Target, Lipocalin 8 from Boreoeutheria: MEARLLVVVCRLVLEFLLQAESTRVELVPEKIAGFWKEVAVASDQNLVLKAQRRVEGLFLTFSGRNVTVKAVYNSSGSCMTERSVGSERDAAGEFAFPGNREIHVMDTDYERYTILKLSVLWQGTNFHVLKYFTRSLENEDEPGFWRFREMTADQGLYMLARHGRCAELLKEGLV

Starting binder, an 81-residue minibinder: MTIAQKFMRYFAMMSAGFFGAPPGEEEIREIFEELKEENDDDEDREKLEKIFEAMLKLLEKGELDNYDFDEIEKALEEALQ

Predicted starting complex, target first:
């Protein structure tokens, strides 16, 4: 009888923990605002990993339910910026953009790292990549990198080179 | 799938990784070369050359920026007629 009660209690505790975990993630948009450096890309598609152009960094600003993403990338030695405005969906951490594009915040500690899933929905297929970002330009402390690798363990990985000149300019507000 | 549909799937896949700036000429060429490696058929390779030229024209005109994949696919299919 005591053993049966323990099993029932353990099952109920496990079910509670699973339910709490599935509902505990709430994004606080102001906390992920600001500069992020792109550090790594994971994909199950080798062509995505081979892509020559990478976004080096993002700057996020929030206004109401809108997020403005300012991205910087190197184009033939020049730092180019692009802006996109998305709106938060009903699920926290999901933002819709023109062209059936979405950004989903998969994990973040707000202060040091963020993991984003970037998606395009076309003809019923969800095309996506996962990206790992840091606040720091120097990758000395990567507290979320093990989380990123666990999340993407069955995928290929590309680490961005440390020569992120455009990311440096974006962080300093010079682009 | 047609060669145009294969191209568009690669293009959509690469587009997922970009914010505000669609894949450029370098990425379009990478898709073209990958599909060339995958296809030995002369007719498919001829179609692929036309697709590549059409994509570069769309890029030059700035018609890739809105991520309207259906319109892009339509333009590729028209280029193959």
């Amino acid at each position: 009888m005591e053993a049966r009660l323990l099993v029932v209690v353990c099952r109920l505790v496990l079910e509670f923990l699973l339910q709490a975990e599935s509902t505990r993630v709430e994004l606080v948009p102001e906390k992920i605002a600001g500069f992020w450096k792109e550090v790594a890309v994971a994909s199950d598609q080798n062509l995505v990993l081979k892509a020559q152009r990478r976004v080096e960094g993002l700057f996020l600003t929030f206004s109401g339910r809108n997020v403005t993403v300012k991205a910087v990338y190197n184009s033939s030695g020049s730092c180019m910026t692009e802006r996109s405005v998305g709106s938060e969906r009903d699920a926290a951490g999901e933002f819709a953009f023109p062209g059936n594009r979405e950004i989903h915040v998969m994990d973040t500690d707000y202060e040091r790292y963020t993991i984003l899933k970037l998606s395009v929905l076309w003809q019923g297929t969800n095309f996506h990549v996962l990206k790992y970002f840091t606040r720091s330009l120097e990758n000395e402390d990567e507290p979320g990198f093990w989380r990123f690798r666990e999340m993407t363990a069955d995928q290929g990985l590309y680490m961005l080179a440390r020569h992120g000149r455009c990311a440096e300019l974006l962080k300093e507000g010079l682009v | 799938m047609t060669i145009a549909q294969k191209f568009m799937r690669y293009f959509a896949m690469m587009s997922a990784g970009f914010f505000g700036a669609p894949p450029g000429e370098e990425e379009i060429r990478e898709i073209f070369e990958e599909l060339k490696e995958e296809n030995d058929d002369d007719e498919d390779r001829e179609k692929l050359e036309k697709i590549f030229e059409a994509m570069l024209k769309l890029l030059e005109k700035g018609e890739l920026d809105n991520y309207d994949f259906d319109e892009i696919e339509k333009a590729l299919e028209e280029a193959l007629q």

Nothing was tested at the bench, so all structures and effects on binding are computed predictions.

## Design 1

With F19L+F69E, the modelled interface deteriorated relative to the starting binder, which remained the baseline. Binder F19 had nestled among target L58, V69, I103 and L118; leucine exchanged L58 for F97. Binder E69 formed a salt bridge with target R101 but left V120, and binder D70 lost its hydrogen bond to target W122.

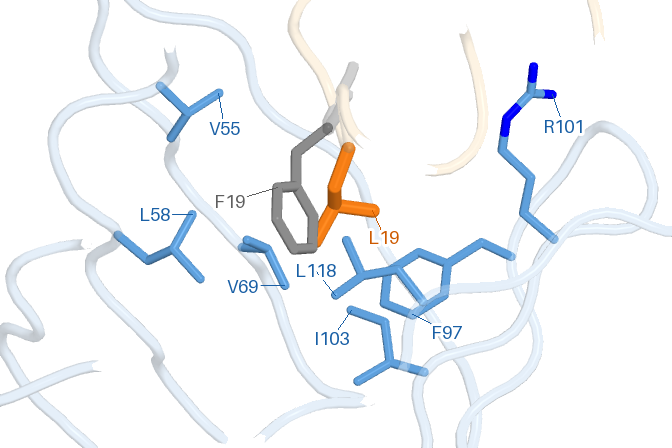
F19L near target L58, V69, F97 and I103, with the old side chain gray, the new one orange and target residues blue. In every panel, a dashed line is a polar contact in that particular model; the text follows the consensus of the predictions, so the two can differ.

## Design 2

F19Q+E30D left the modelled interface essentially unchanged, and neither mutation was kept. Glutamine retained most of the phenylalanine's hydrophobic neighbours and hydrogen-bonded to target R101. Binder D30 traded contact with target A51 and Q52 for a salt bridge to K50. The new polar interactions may have offset the losses.

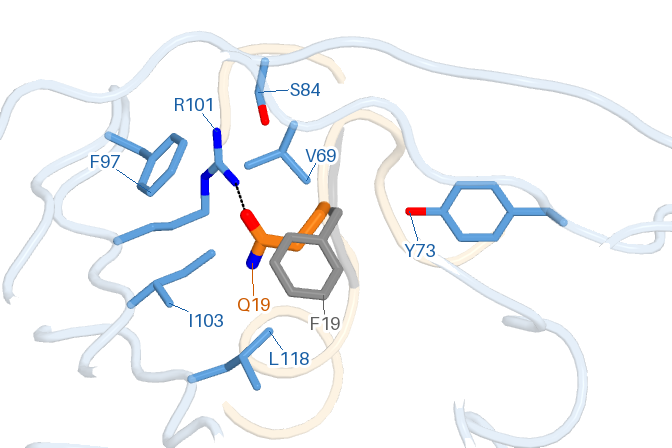
F19Q with target V69, R101, I103 and L118.

## Design 3

The modelled interface held level with E30N+F69L, so the baseline stood. Binder N30 lost the hydrogen bond to the backbone of target Q52, and the smaller L69 touched W122 but no longer V120. Fresh hydrogen bonds from binder S15 to target R101 perhaps compensated.

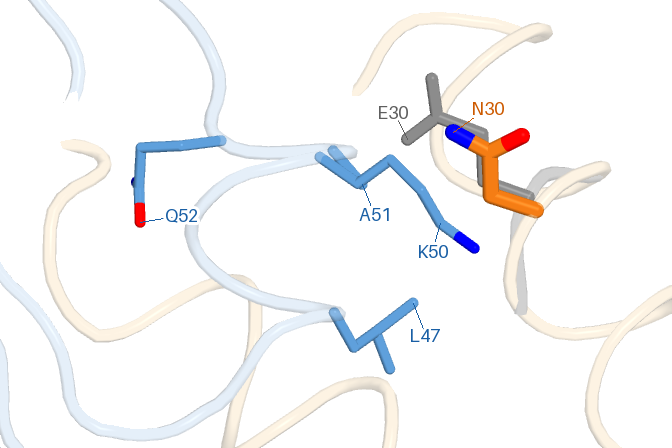
E30N beside target K50, A51 and Q52.

## Design 4

Y10I+A16I made the modelled interface deteriorate. Binder I10 added target Q45 to the existing L47 contact, while I16 reached beyond target S119 and V120 to H128 and V129. The extra contacts do not explain the result, though a branched side chain may fit poorly where alanine lay against the target's strands.

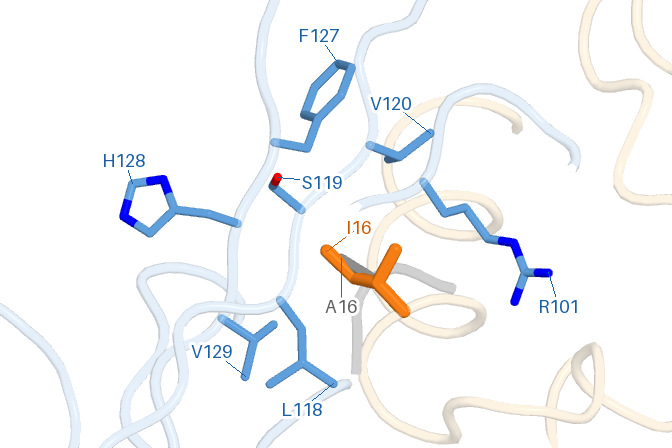
A16I against target S119, V120, H128 and V129.

## Design 5

M8W+F19E also brought a deterioration in the modelled interface. Tryptophan met target W122, as methionine had. Binder E19 paired with target K131, but sat near the like charge of E38 and left V69 and I103. Placing a carboxylate in these largely hydrophobic surroundings probably cost more than the salt bridge repaid.

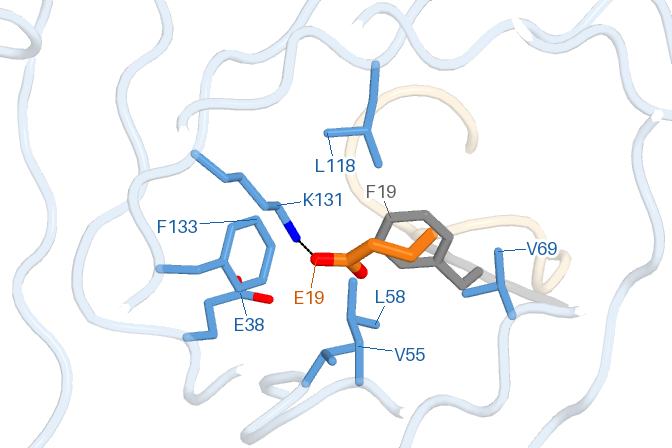
F19E among target E38, V55, L58, L118 and K131.

## Design 6

Under A16K+E30K, the modelled interface deteriorated sharply. Binder K16 abandoned target S119 and V120 and only grazed R101, while K30 kept A51 but lost Q52. The backbone hydrogen bond from binder G17 to target K131 also went. A long, charged side chain at 16 may have unseated the first helix, although K30 could share the blame.

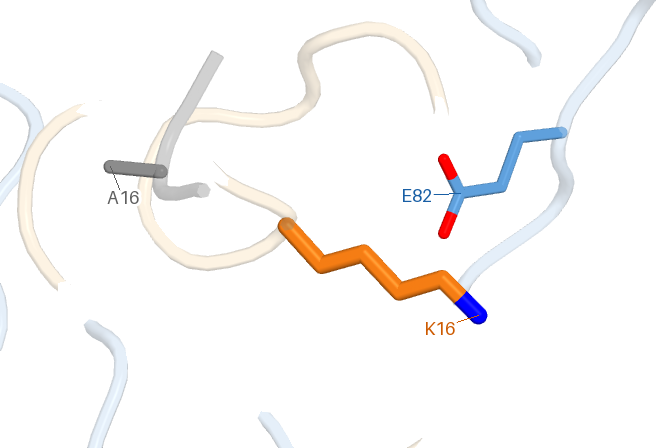
A16K with target E82, the old binder superimposed on the new pose.

## Design 7

The modelled interface deteriorated with F19L+N66D. This time leucine held only target V69 and I103, giving up L58 and L118. Binder N66 had merely brushed target G99, and aspartate found no stable partner, so poorer filling of the pocket around position 19 seems the likelier cause.

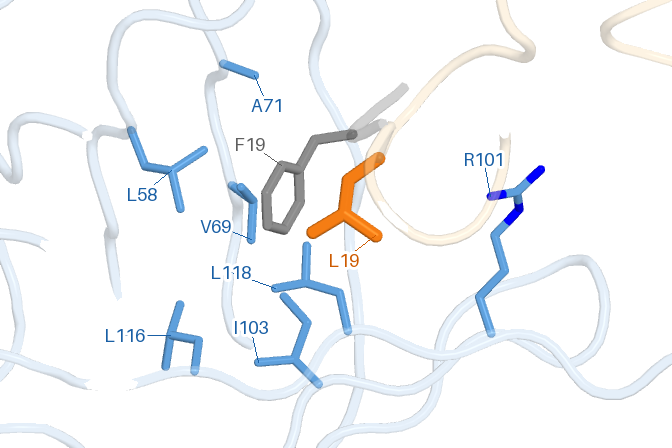
F19L with target L58, V69, I103 and L118.

## Design 8

A steep deterioration of the modelled interface followed A12E+D70L. Binder E12 lay against target W122 and F127, putting a charge where alanine had met an aromatic ring. L70 touched W122 but could not make the aspartate's hydrogen bond, and binder E73 lost both target W122 and Q123. Either mutation could have disturbed this patch.

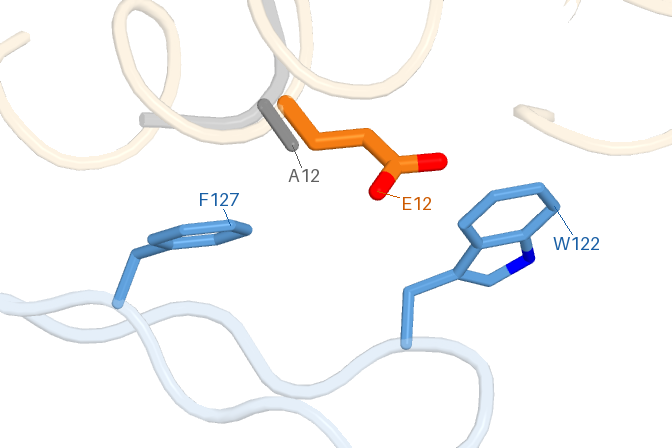
A12E beside target W122 and F127.

## Design 9

Y10V+A12M caused the modelled interface to deteriorate. Valine kept the tyrosine's contact with target L47, and methionine extended from F127 to V120 and W122. No lost contact accounts for this; valine may cover L47 less well, or position 12 may have little room to spare.

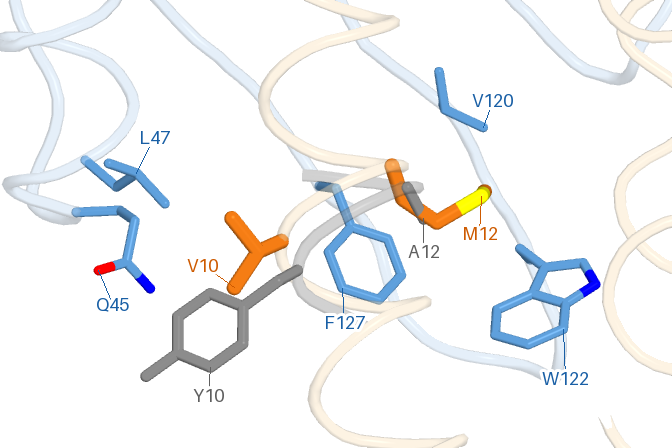
A12M and Y10V with target L47, V120, W122 and F127.

## Design 10

E26D+E34R made no appreciable difference to the modelled interface and was not adopted. Binder E26 had only skimmed target Q52, and E34 had skimmed L47 and K50. Aspartate made no lasting contact and arginine stayed marginal, which suggests why even a charge reversal was tolerated at this edge.

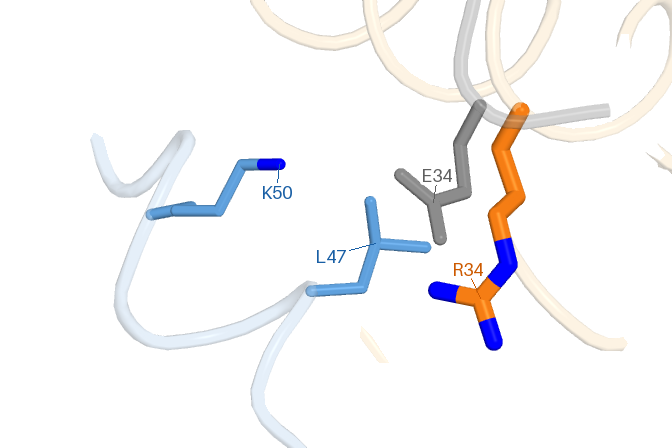
E34R near target L47 and K50.

## Design 11

With M13L+Y67E, the modelled interface deteriorated badly. Binder M13 had spanned target Q45, V48 and F127, whereas the shorter, branched leucine reached only F127. Binder E67 lost the tyrosine's contact with target R101 and formed no salt bridge in its place. The binder also shifted, plausibly because these supports were gone.

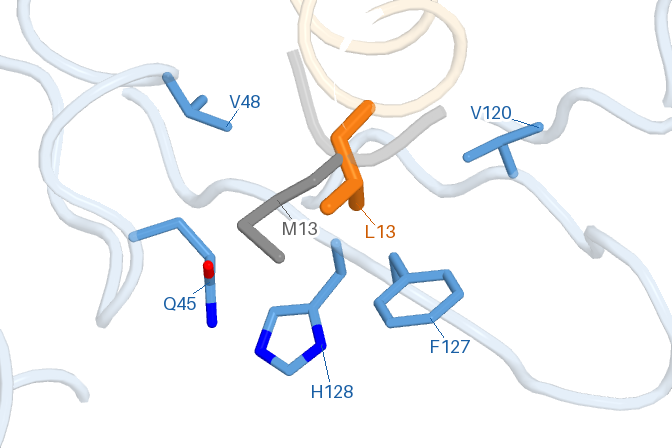
M13L with target Q45, V48 and F127.

## Design 12

G17N+P22D improved the modelled interface and became the baseline. Binder N17 preserved the backbone hydrogen bond to target K131 and added contact with V48, apparently filling space that glycine left empty. Binder D22 exchanged a backbone hydrogen bond to target R53 for a salt bridge with R101, from which binder Y67 disengaged. Either mutation, or both, could have supplied the gain.

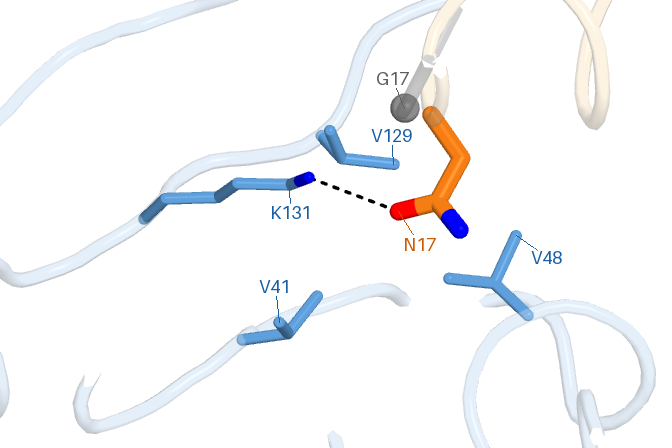
G17N among target V41, V48, V129 and K131.

## Design 13

The modelled interface improved again with F18N+D22P, which became the baseline while retaining N17. Binder F18 had leaned on target R53; asparagine only brushed R54 and V55. The restored proline gave up the R101 salt bridge, but met target Y73 and E82 and made a backbone hydrogen bond to R54. Binder E27 switched its salt bridge from target R53 to R54, and N17 gained V129. Removing the bulky ring may have let the binder settle differently against this loop.

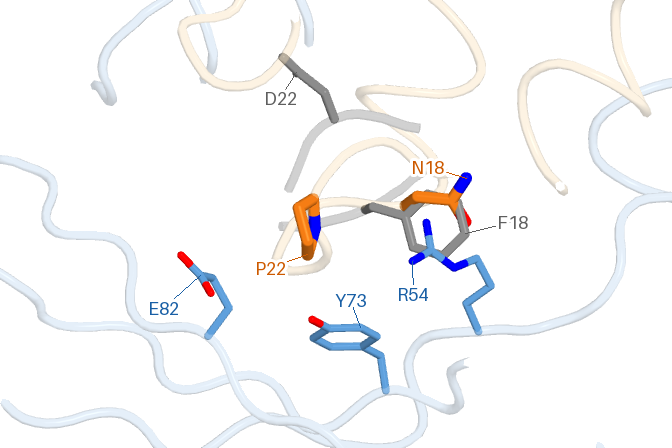
D22P and F18N with target R54, Y73 and E82, the old binder superimposed on the new pose.

## Design 14

A12R+F19L produced a severe deterioration in the modelled interface. Arginine left target F127 for W122, and binder M8 lost W122. In the baseline, binder F19 lay against target F97, R101, I103 and L118; leucine kept only L118, moving toward V55 and L58. Both the aromatic patch and the pocket were rearranged, and either could account for the drop.

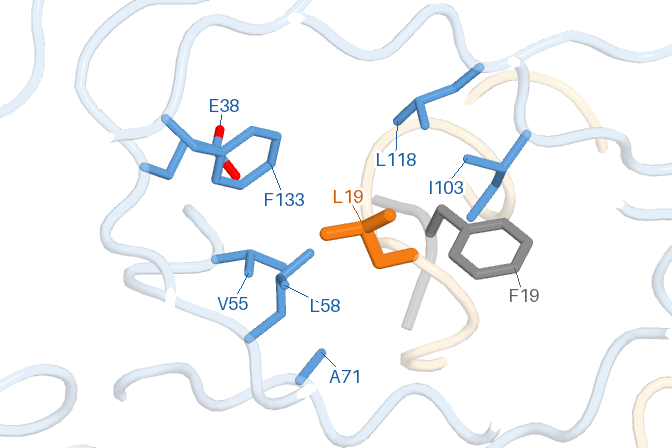
F19L with target V55, L58, I103 and L118.

## Design 15

The modelled interface deteriorated on introducing M8L+R9L. Binder L8 still touched target W122, but L9 met T125 instead of F127, and binder A12 slid from target F127 to V120. Arginine's long side chain may cover the F127 ring better than leucine can.

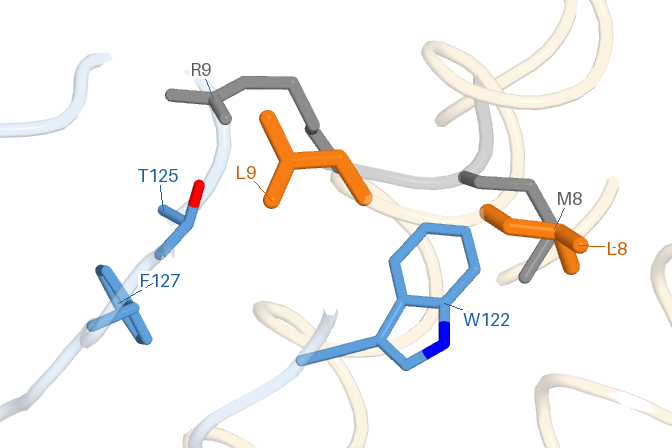
R9L and M8L with target W122, T125 and F127.

## Design 16

G20H+P22Y made the modelled interface deteriorate drastically. Binder G20 had lightly touched target A71, Y73 and E82, whereas histidine engaged F97, R101 and I103. Binder F19 lost target F97, perhaps displaced by the histidine. Tyrosine rested on R101, forfeiting the proline's contacts with R54, Y73 and E82.

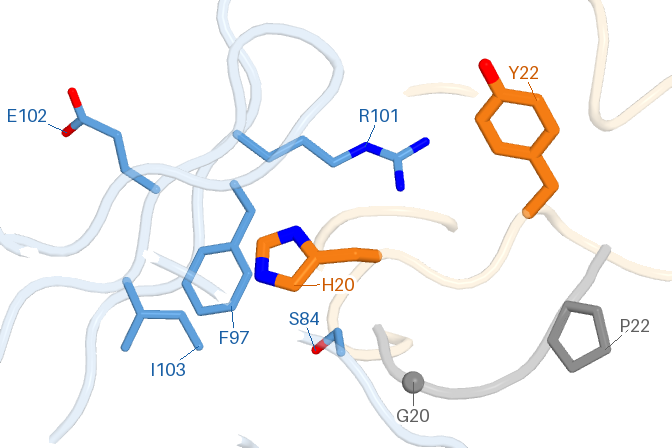
G20H and P22Y with target F97, R101 and I103, the old binder superimposed on the new pose.

## What the predictions favor

Design 13 was the best overall, with a confidently modelled interface greatly improved over the start. Its net mutations were G17N+F18N, neither of which was tried alone.

Final binder: MTIAQKFMRYFAMMSANNFGAPPGEEEIREIFEELKEENDDDEDREKLEKIFEAMLKLLEKGELDNYDFDEIEKALEEALQ

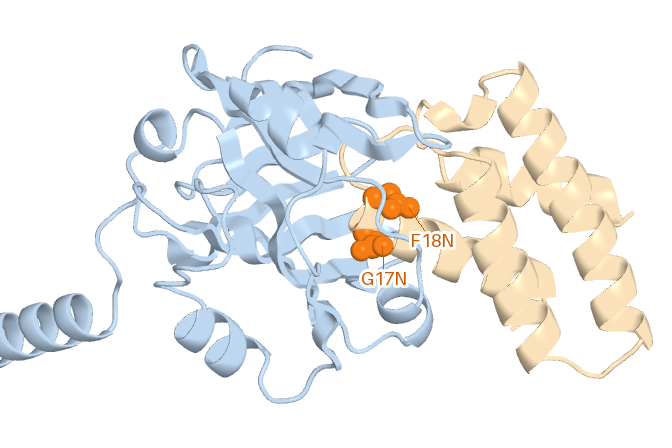
The final complex, with the target pale blue, the binder pale orange and side chains that differ from the start as orange spheres.

Because mutations came in pairs, preferences at single positions are inferences. The predictions favor a first helix that sits close against the target: alanine at 12 and 16, methionine at 13 spanning target V48 and F127, and Y10 and M14 over target L47. Asparagine suits 17, where it contacts target V48 and V129 and hydrogen-bonds to R53, and it is also favored at the exposed edge position 18.

In the following loop, they favor phenylalanine at 19 against target F97, I103 and L118, though glutamine was tolerated, along with glycine at 20 and proline at 22. Binder M8, R9 and F69 cover the aromatic patch of target W122 and F127, with D70 and E73 supplying hydrogen bonds to W122 and Q123. Acidic residues on the second helix complement target K50 and R54, although positions 26, 30 and 34 accepted some change.

The predictions argue against larger side chains at 12 or 16, leucine or glutamate at 19, and rings at 20 and 22 together. Extra contacts or a new salt bridge did not by themselves ensure a better modelled interface.